A loop leucine stood out on the target, a phosphotyrosine protein phosphatase I domain-containing protein from an Acidobacteriota bacterium: framework, CDR1 and CDR3 residues of the starting nanobody all gathered around it. The structures and binding effects described here were predicted by computer, and none was measured.

Target sequence: MKEILFLCQHGGAKSVIAASHFNRVAAERGLPFVATAAAAEDPYDTVPAPVADYLHREGTDVRELTPHHVAPEEIETAARIITIGCDLSGAHERWDDVPAASEDLEGSVVAIRRHVERLAEDLDGDR

Starting nanobody: EVQLVESGGGVVQPGGSLRLSCVASRINLAYYAMAWYRQTPGNQRDWLATIATRGKIIYADSVKGRFTVSRDNAKNTVYLQMNSLRPEDTALYYCRDILFSYWGQGTLVTVSS

Folding the sequences together gives this model.
Amino acid sequence: MKEILFLCQHGGAKSVIAASHFNRVAAERGLPFVATAAAAEDPYDTVPAPVADYLHREGTDVRELTPHHVAPEEIETAARIITIGCDLSGAHERWDDVPAASEDLEGSVVAIRRHVERLAEDLDGDR
Amino acid sequence: EVQLVESGGGVVQPGGSLRLSCVASRINLAYYAMAWYRQTPGNQRDWLATIATRGKIIYADSVKGRFTVSRDNAKNTVYLQMNSLRPEDTALYYCRDILFSYWGQGTLVTVSS
Repeated sequence: MKEILFLCQHGGAKSVIAASHFNRVAAERGLPFVATAAAAEDPYDTVPAPVADYLHREGTDVRELTPHHVAPEEIETAARIITIGCDLSGAHERWDDVPAASEDLEGSVVAIRRHVERLAEDLDGDR
Repeated sequence: EVQLVESGGGVVQPGGSLRLSCVASRINLAYYAMAWYRQTPGNQRDWLATIATRGKIIYADSVKGRFTVSRDNAKNTVYLQMNSLRPEDTALYYCRDILFSYWGQGTLVTVSS
């Protein structure tokens, strides 16, 4: 099983949405990948309520979960590292066209889903 | 707070069997990929198996055919059935939630004659 690492600045919104959606798509398509969400900078104490409510409606309960700062071991073991509106030296992809979830949650979700679908297609072609 | 609790470890003879359990609190395991790892002193954790949200399971080559992962959503529990145990399987065994990288405390398995 190969690991995808999604990073956003605080680990509580864009990265969580991306990892949650990717894990669903990967399971549905039988891709040998799983995804983890983390913060590239200071993590939030909790997932913001609008994001948690959205994910709960999609069948993922993150209300009790705490975002974490990315660990060096996660960077070393990831098959792909994807940054969403943040920076990490050595990232494989950057998704810089995703609006901030606090400003436009719906637009953020749409953009992330499009990127995840393209990523899943690329990984399916590589198996 | 979210907790993962492993249990079922113990001492067993070579060729024996054990069933490990991972029980979660405050999260519903049905919505997460869960994984089993093991660790010997002084080494990094070794990945053993992953169970995806839809129940697809992938094993490390070193345990394929001997270990089986299953999930019981009603009990919020993931299992690791270990058969044909060998001395090299002696380790601390962990379960992990992949989405946020929560780890359990581990349960010790000792295989010795």

Numbering runs sequentially along each chain, not by an antibody scheme. Each mutant was built on, and compared with, the incumbent, the best design up to that point.

## Tyr31→Phe

With Tyr31→Phe in CDR1, predicted binding was about the same as the incumbent's. Tyrosine had rested on the target's Gly59 and Thr60, and phenylalanine did likewise, adding Asp61. The hydroxyl appeared dispensable, and the swap was not kept.

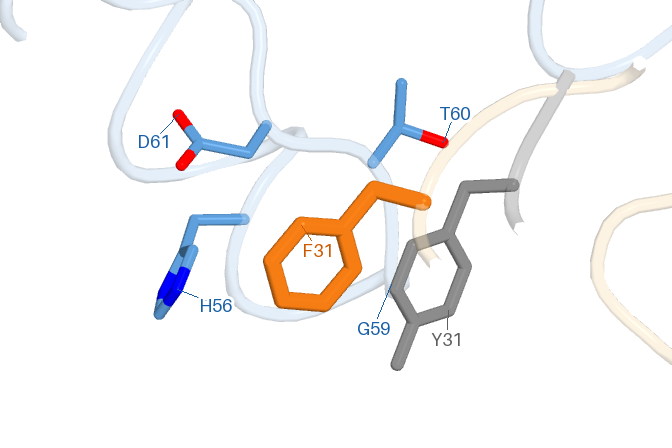
Tyr31→Phe beside target His56, Gly59, Thr60 and Asp61, with the old side chain gray, the new one orange and target residues blue. In every panel, a dashed line is a polar contact in that particular model; the description keeps to bonds found in a majority of the models.

## Ser101→Glu

The CDR3 mutant Ser101→Glu was predicted to be a far worse binder and was dropped. Serine had only grazed the target's Thr36, His68 and Glu74; with glutamate, the complex could not be modelled reliably. The longer side chain may have lacked room, and its charge could have repelled Glu74.

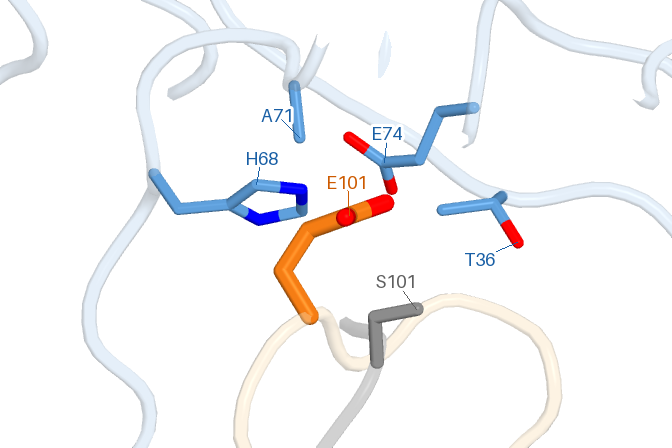
Ser101→Glu laid onto the incumbent's pose, near target Thr36, His68 and Glu74.

## Phe100→Gly

Phe100→Gly, also in CDR3, was computed to be highly unfavorable and was rejected. The ring had nestled among the target's Val16, Val47, Leu65, Thr66 and Pro67, while the backbone hydrogen-bonded to His68. The mutant had no dependable pose, probably because glycine left this largely hydrophobic pocket empty and loosened the loop.

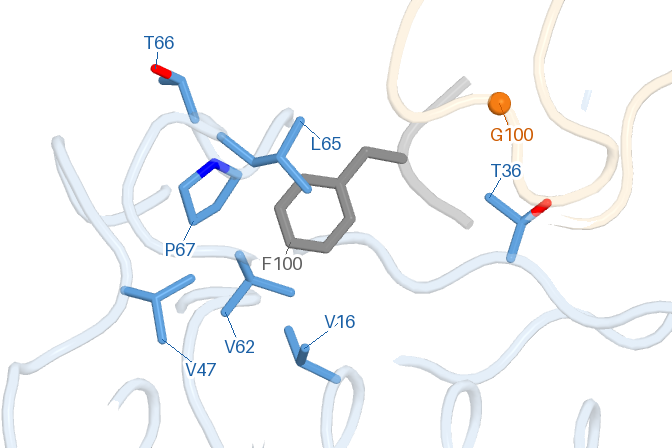
Phe100→Gly laid onto the incumbent's pose, among target Val16, Val47, Leu65 and Pro67.

## Ile98→Arg

The Ile98→Arg mutant was a much weaker binder in the model and was discarded. This CDR3 isoleucine had lain against Val34 on a target strand, with a backbone hydrogen bond to Thr36. No trustworthy complex emerged with arginine, whose long, charged side chain presumably suited that nonpolar contact poorly.

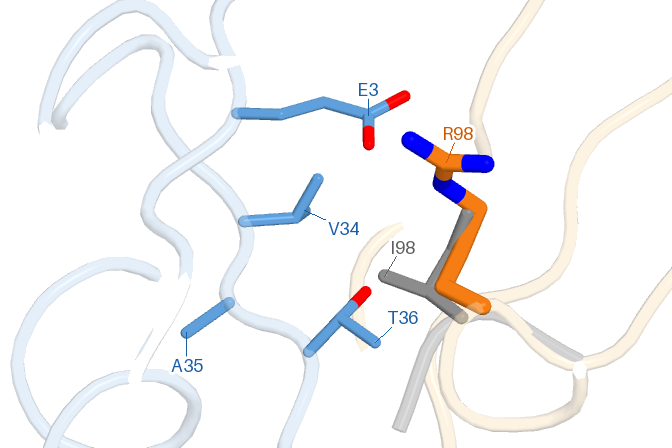
Ile98→Arg laid onto the incumbent's pose, beside target Glu3, Val34 and Thr36.

## Leu99→Pro

In the Leu99→Pro mutant, predicted recognition of the target was far poorer, so leucine stayed. It had touched the target's Ala19 and paired backbone to backbone with Ala37. Proline has no amide hydrogen and restricts the chain, so it may have disrupted this CDR3 pairing, though its pose was too uncertain to tell.

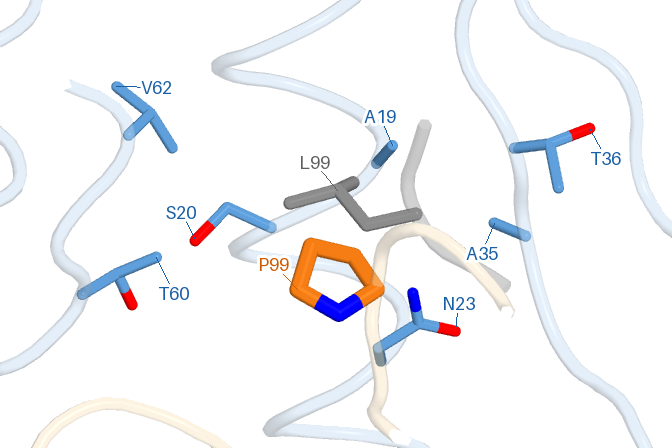
Leu99→Pro near target Ala19, Ser20, Asn23 and Thr36.

## Ser101→Pro

With Ser101→Pro, modelled binding was much weaker, and the incumbent stood. Serine's light contacts gave way to no credible pose. Since proline is uncharged, repulsion could not explain both swaps here; a tight constraint on the shape of CDR3 seemed more likely.

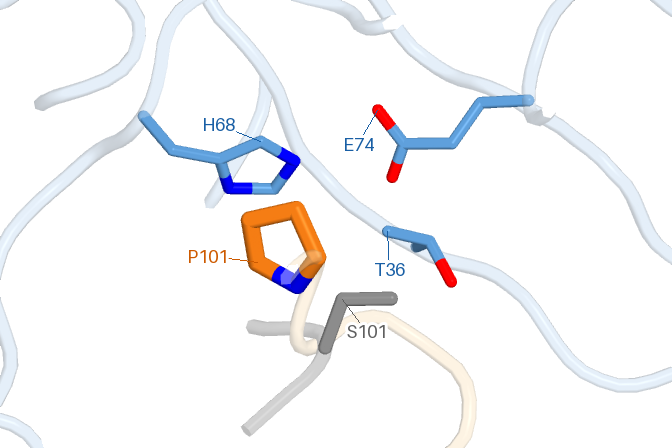
Ser101→Pro laid onto the incumbent's pose, near target Thr36, His68 and Glu74.

## Arg54→Tyr

Arg54→Tyr in CDR2 gave a predicted binder about as good as the incumbent. Arginine had skimmed the target's Ala27 and Glu28, whereas tyrosine leaned on Ala27 and hydrogen-bonded to its backbone. The closer contact brought no evident benefit and was not carried forward.

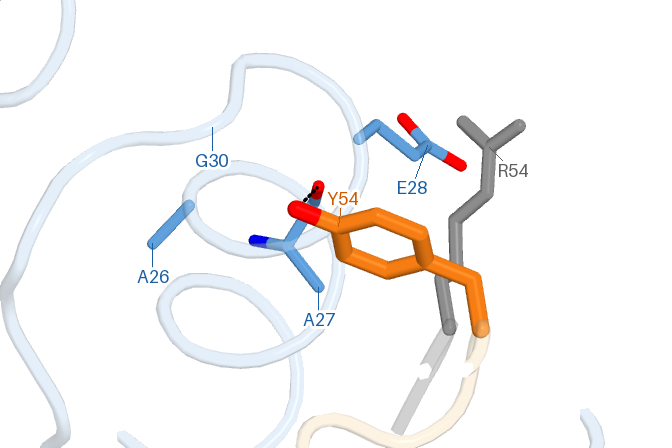
Arg54→Tyr beside target Ala27 and Glu28.

## Ile98→Asp

Ile98→Asp was predicted to be strongly unfavorable and was dropped. Aspartate yielded no reliable pose in place of isoleucine's contacts with target Val34 and Thr36. Charges of both signs had now fared badly, suggesting that this position needed a hydrophobic side chain.

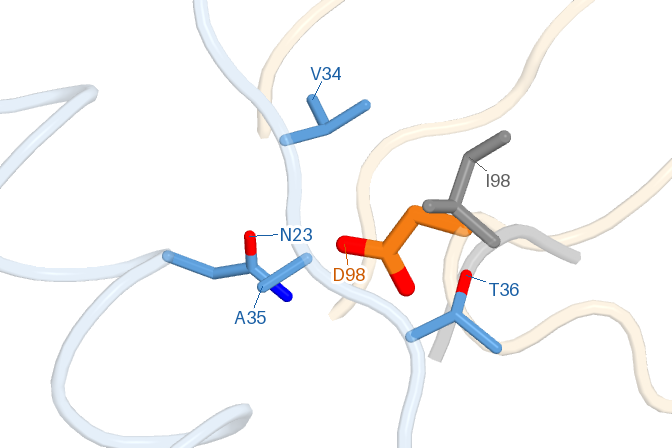
Ile98→Asp laid onto the incumbent's pose, beside target Val34 and Thr36.

## Tyr102→Phe

The CDR3 mutant Tyr102→Phe was essentially no different in computed binding and was not kept. Tyrosine had covered the target's Leu65 and hydrogen-bonded to the Thr66 backbone. Phenylalanine lost that bond but lay against both residues, while the binder's Ser101 gained a hydrogen bond to target Glu74. The ring seemed to matter more than the hydroxyl.

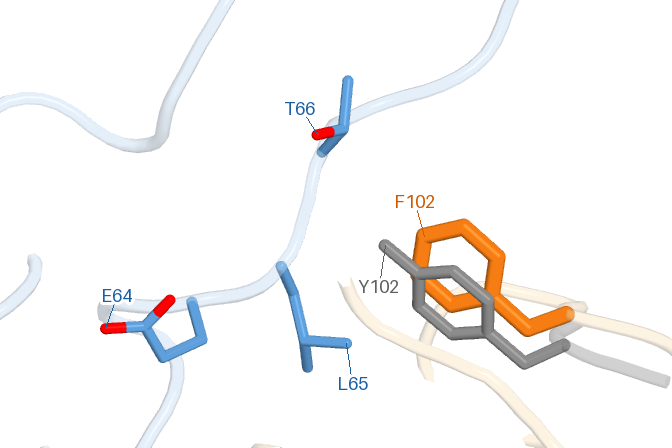
Tyr102→Phe beside target Leu65 and Thr66.

## Tyr32→Gln/Thr53→Ile

In the Tyr32→Gln/Thr53→Ile mutant, predicted recognition was greatly improved, and it became the incumbent. In CDR1, glutamine gave up tyrosine's packing on target Thr60 and Leu65 but still hydrogen-bonded to the Asp61 backbone. In CDR2, threonine had hardly reached target Asn23 and Ala27, whereas isoleucine settled on Gly59 and Thr60. The binder's Tyr31 also gained a backbone pairing with Asp61. A closer fit to this target loop may explain the gain, but neither swap was tested alone.

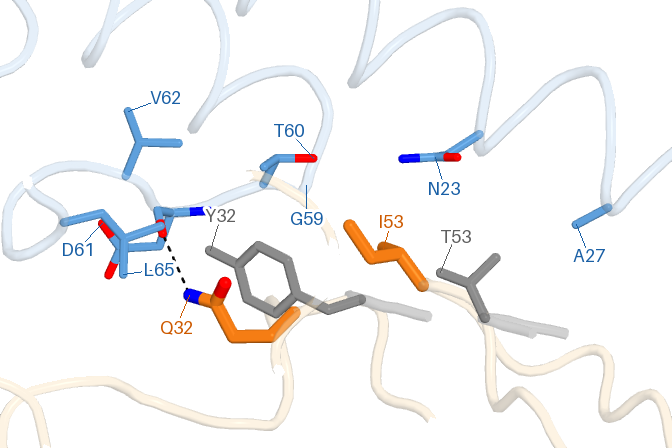
Tyr32→Gln/Thr53→Ile with target Asn23, Ala27, Gly59, Thr60, Asp61 and Leu65.

## Ala33→Val

With Ala33→Val in CDR1, predicted binding was stronger, and the swap was retained. Alanine had made no consistent contact in the incumbent, and valine only brushed the target's Asn23. The binder's Leu99 shifted from target Ser20 to Val16, and its Ile58 regained contact with target Met1. The benefit may therefore have come indirectly, from better seating of neighboring loops.

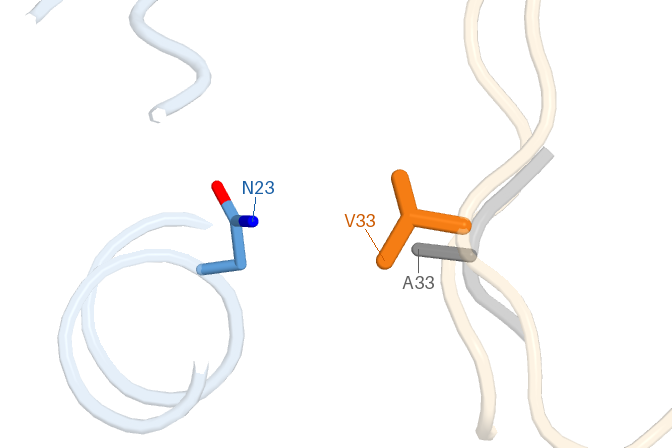
Ala33→Val beside target Asn23.

## Lys56→Arg

Lys56→Arg in CDR2 was modelled as about as good a binder as the incumbent, so lysine stayed. It had hydrogen-bonded to the backbone of target Ala27; arginine did too, while also packing there and bonding to the Glu28 backbone. Exposed hydrogen bonds compete with water, which may be why these added little.

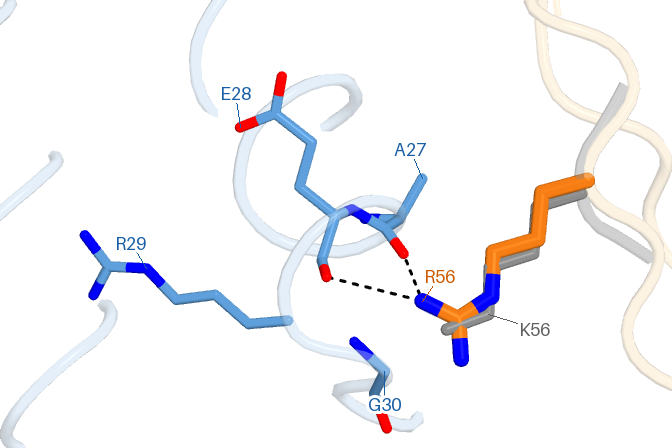
Lys56→Arg beside target Ala27, Glu28 and Gly30.

## Tyr102→Trp

Tyr102→Trp was unfavorable in the prediction and was rejected. Tryptophan only grazed target Leu65 and Thr66, losing tyrosine's packing and hydrogen bond. Since phenylalanine had managed without that bond, poor fit of the larger ring was the likelier cause.

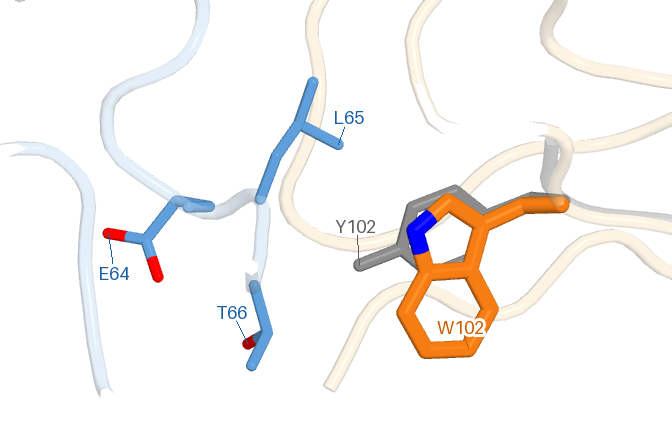
Tyr102→Trp beside target Leu65 and Thr66.

## Asp97→Ile

The CDR3 mutant Asp97→Ile matched the incumbent in predicted binding and was set aside. Aspartate had scarcely touched target Leu65, and isoleucine found no steady partner. Changes elsewhere may have cancelled out: the binder's Ile98 regained its backbone bond to target Thr36, for example, while Leu99 lost its pairing with Ala37.

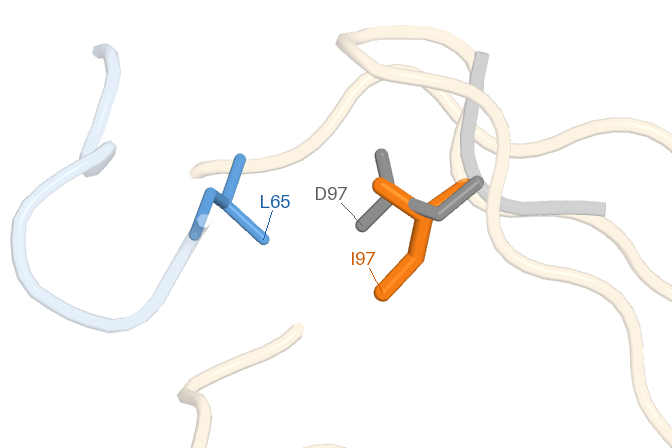
Asp97→Ile near target Leu65.

## Ala52→Phe

In the CDR2 mutant Ala52→Phe, computed recognition was improved, making it the incumbent. Alanine had just reached the target's Ala27, while phenylalanine spread across Asn23 and Ala27 on the same helix. The binder's Val33, Arg54 and Lys56 also came to rest on that helix, so the ring probably filled a gap and helped seat its neighbors.

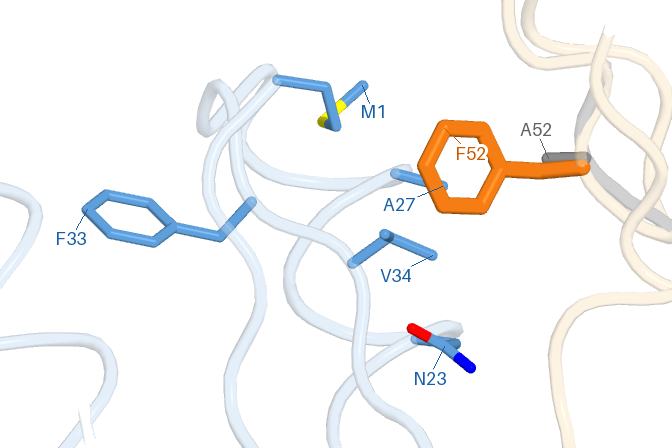
Ala52→Phe with target Asn23, Ala27 and Val34.

## Tyr31→Asn

With Tyr31→Asn, expected binding was about unchanged, and tyrosine stayed. Asparagine traded packing on target Gly59 and Thr60 for a hydrogen bond to the Gly59 backbone, and kept both the packing and the backbone pairing with Asp61. Together with the phenylalanine result, this suggested a tolerant position.

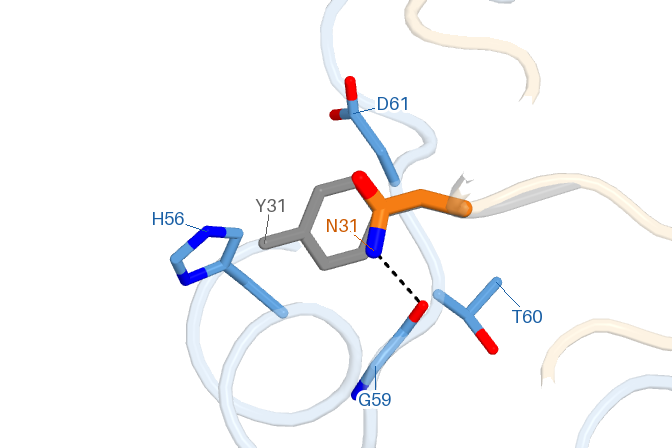
Tyr31→Asn beside target Gly59, Thr60 and Asp61.

## Ser101→Leu

Ser101→Leu made a far worse predicted binder and was dropped. Serine had lightly touched target Glu74, whereas leucine pressed on His68 and Glu74. In CDR2, Phe52, Ile53 and Arg54 lost their respective contacts with target Asn23, Gly59 and Arg24. The extra bulk may have shifted the whole binder, consistent with a position that accepted little change in shape.

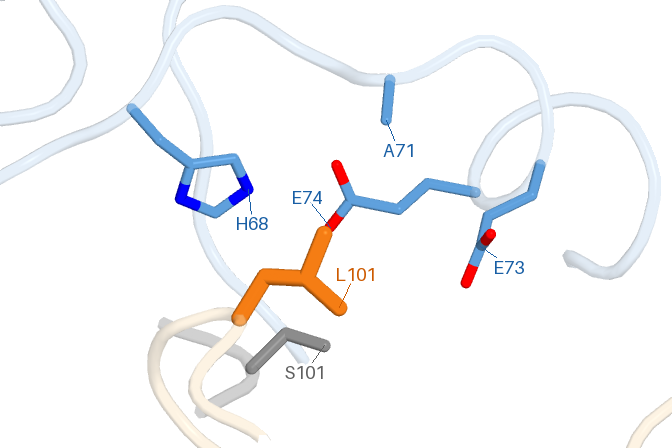
Ser101→Leu beside target His68 and Glu74.

## What the predictions favored

The best design carried Tyr32→Gln/Ala33→Val/Ala52→Phe/Thr53→Ile. It had a confidently modelled interface and was predicted to bind far better than the starting nanobody.

Final sequence: EVQLVESGGGVVQPGGSLRLSCVASRINLAYQVMAWYRQTPGNQRDWLATIFIRGKIIYADSVKGRFTVSRDNAKNTVYLQMNSLRPEDTALYYCRDILFSYWGQGTLVTVSS

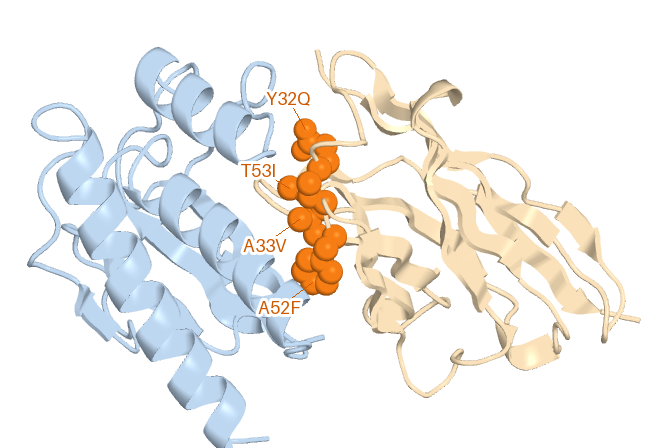
The final complex, with the target pale blue, the binder pale orange and side chains that differ from the start as orange spheres.

The predictions favored leaving the binder's CDR3 core intact: hydrophobic Ile98 on target Val34, Leu99 pairing with the Ala37 backbone, aromatic Phe100 in the pocket beside Leu65, small Ser101, and tyrosine or phenylalanine at 102. Gains came from CDR1 and CDR2, with Val33 and Phe52 against the target helix bearing Asn23 and Ala27, and Gln32 together with Ile53 on the target loop from Gly59 to Asp61.

Binder positions 31, 54, 56 and 97 tolerated the swaps tried but gained nothing from them. The models argued against charge at 98, proline at 99, glycine at 100, bulk or proline at 101, and tryptophan at 102.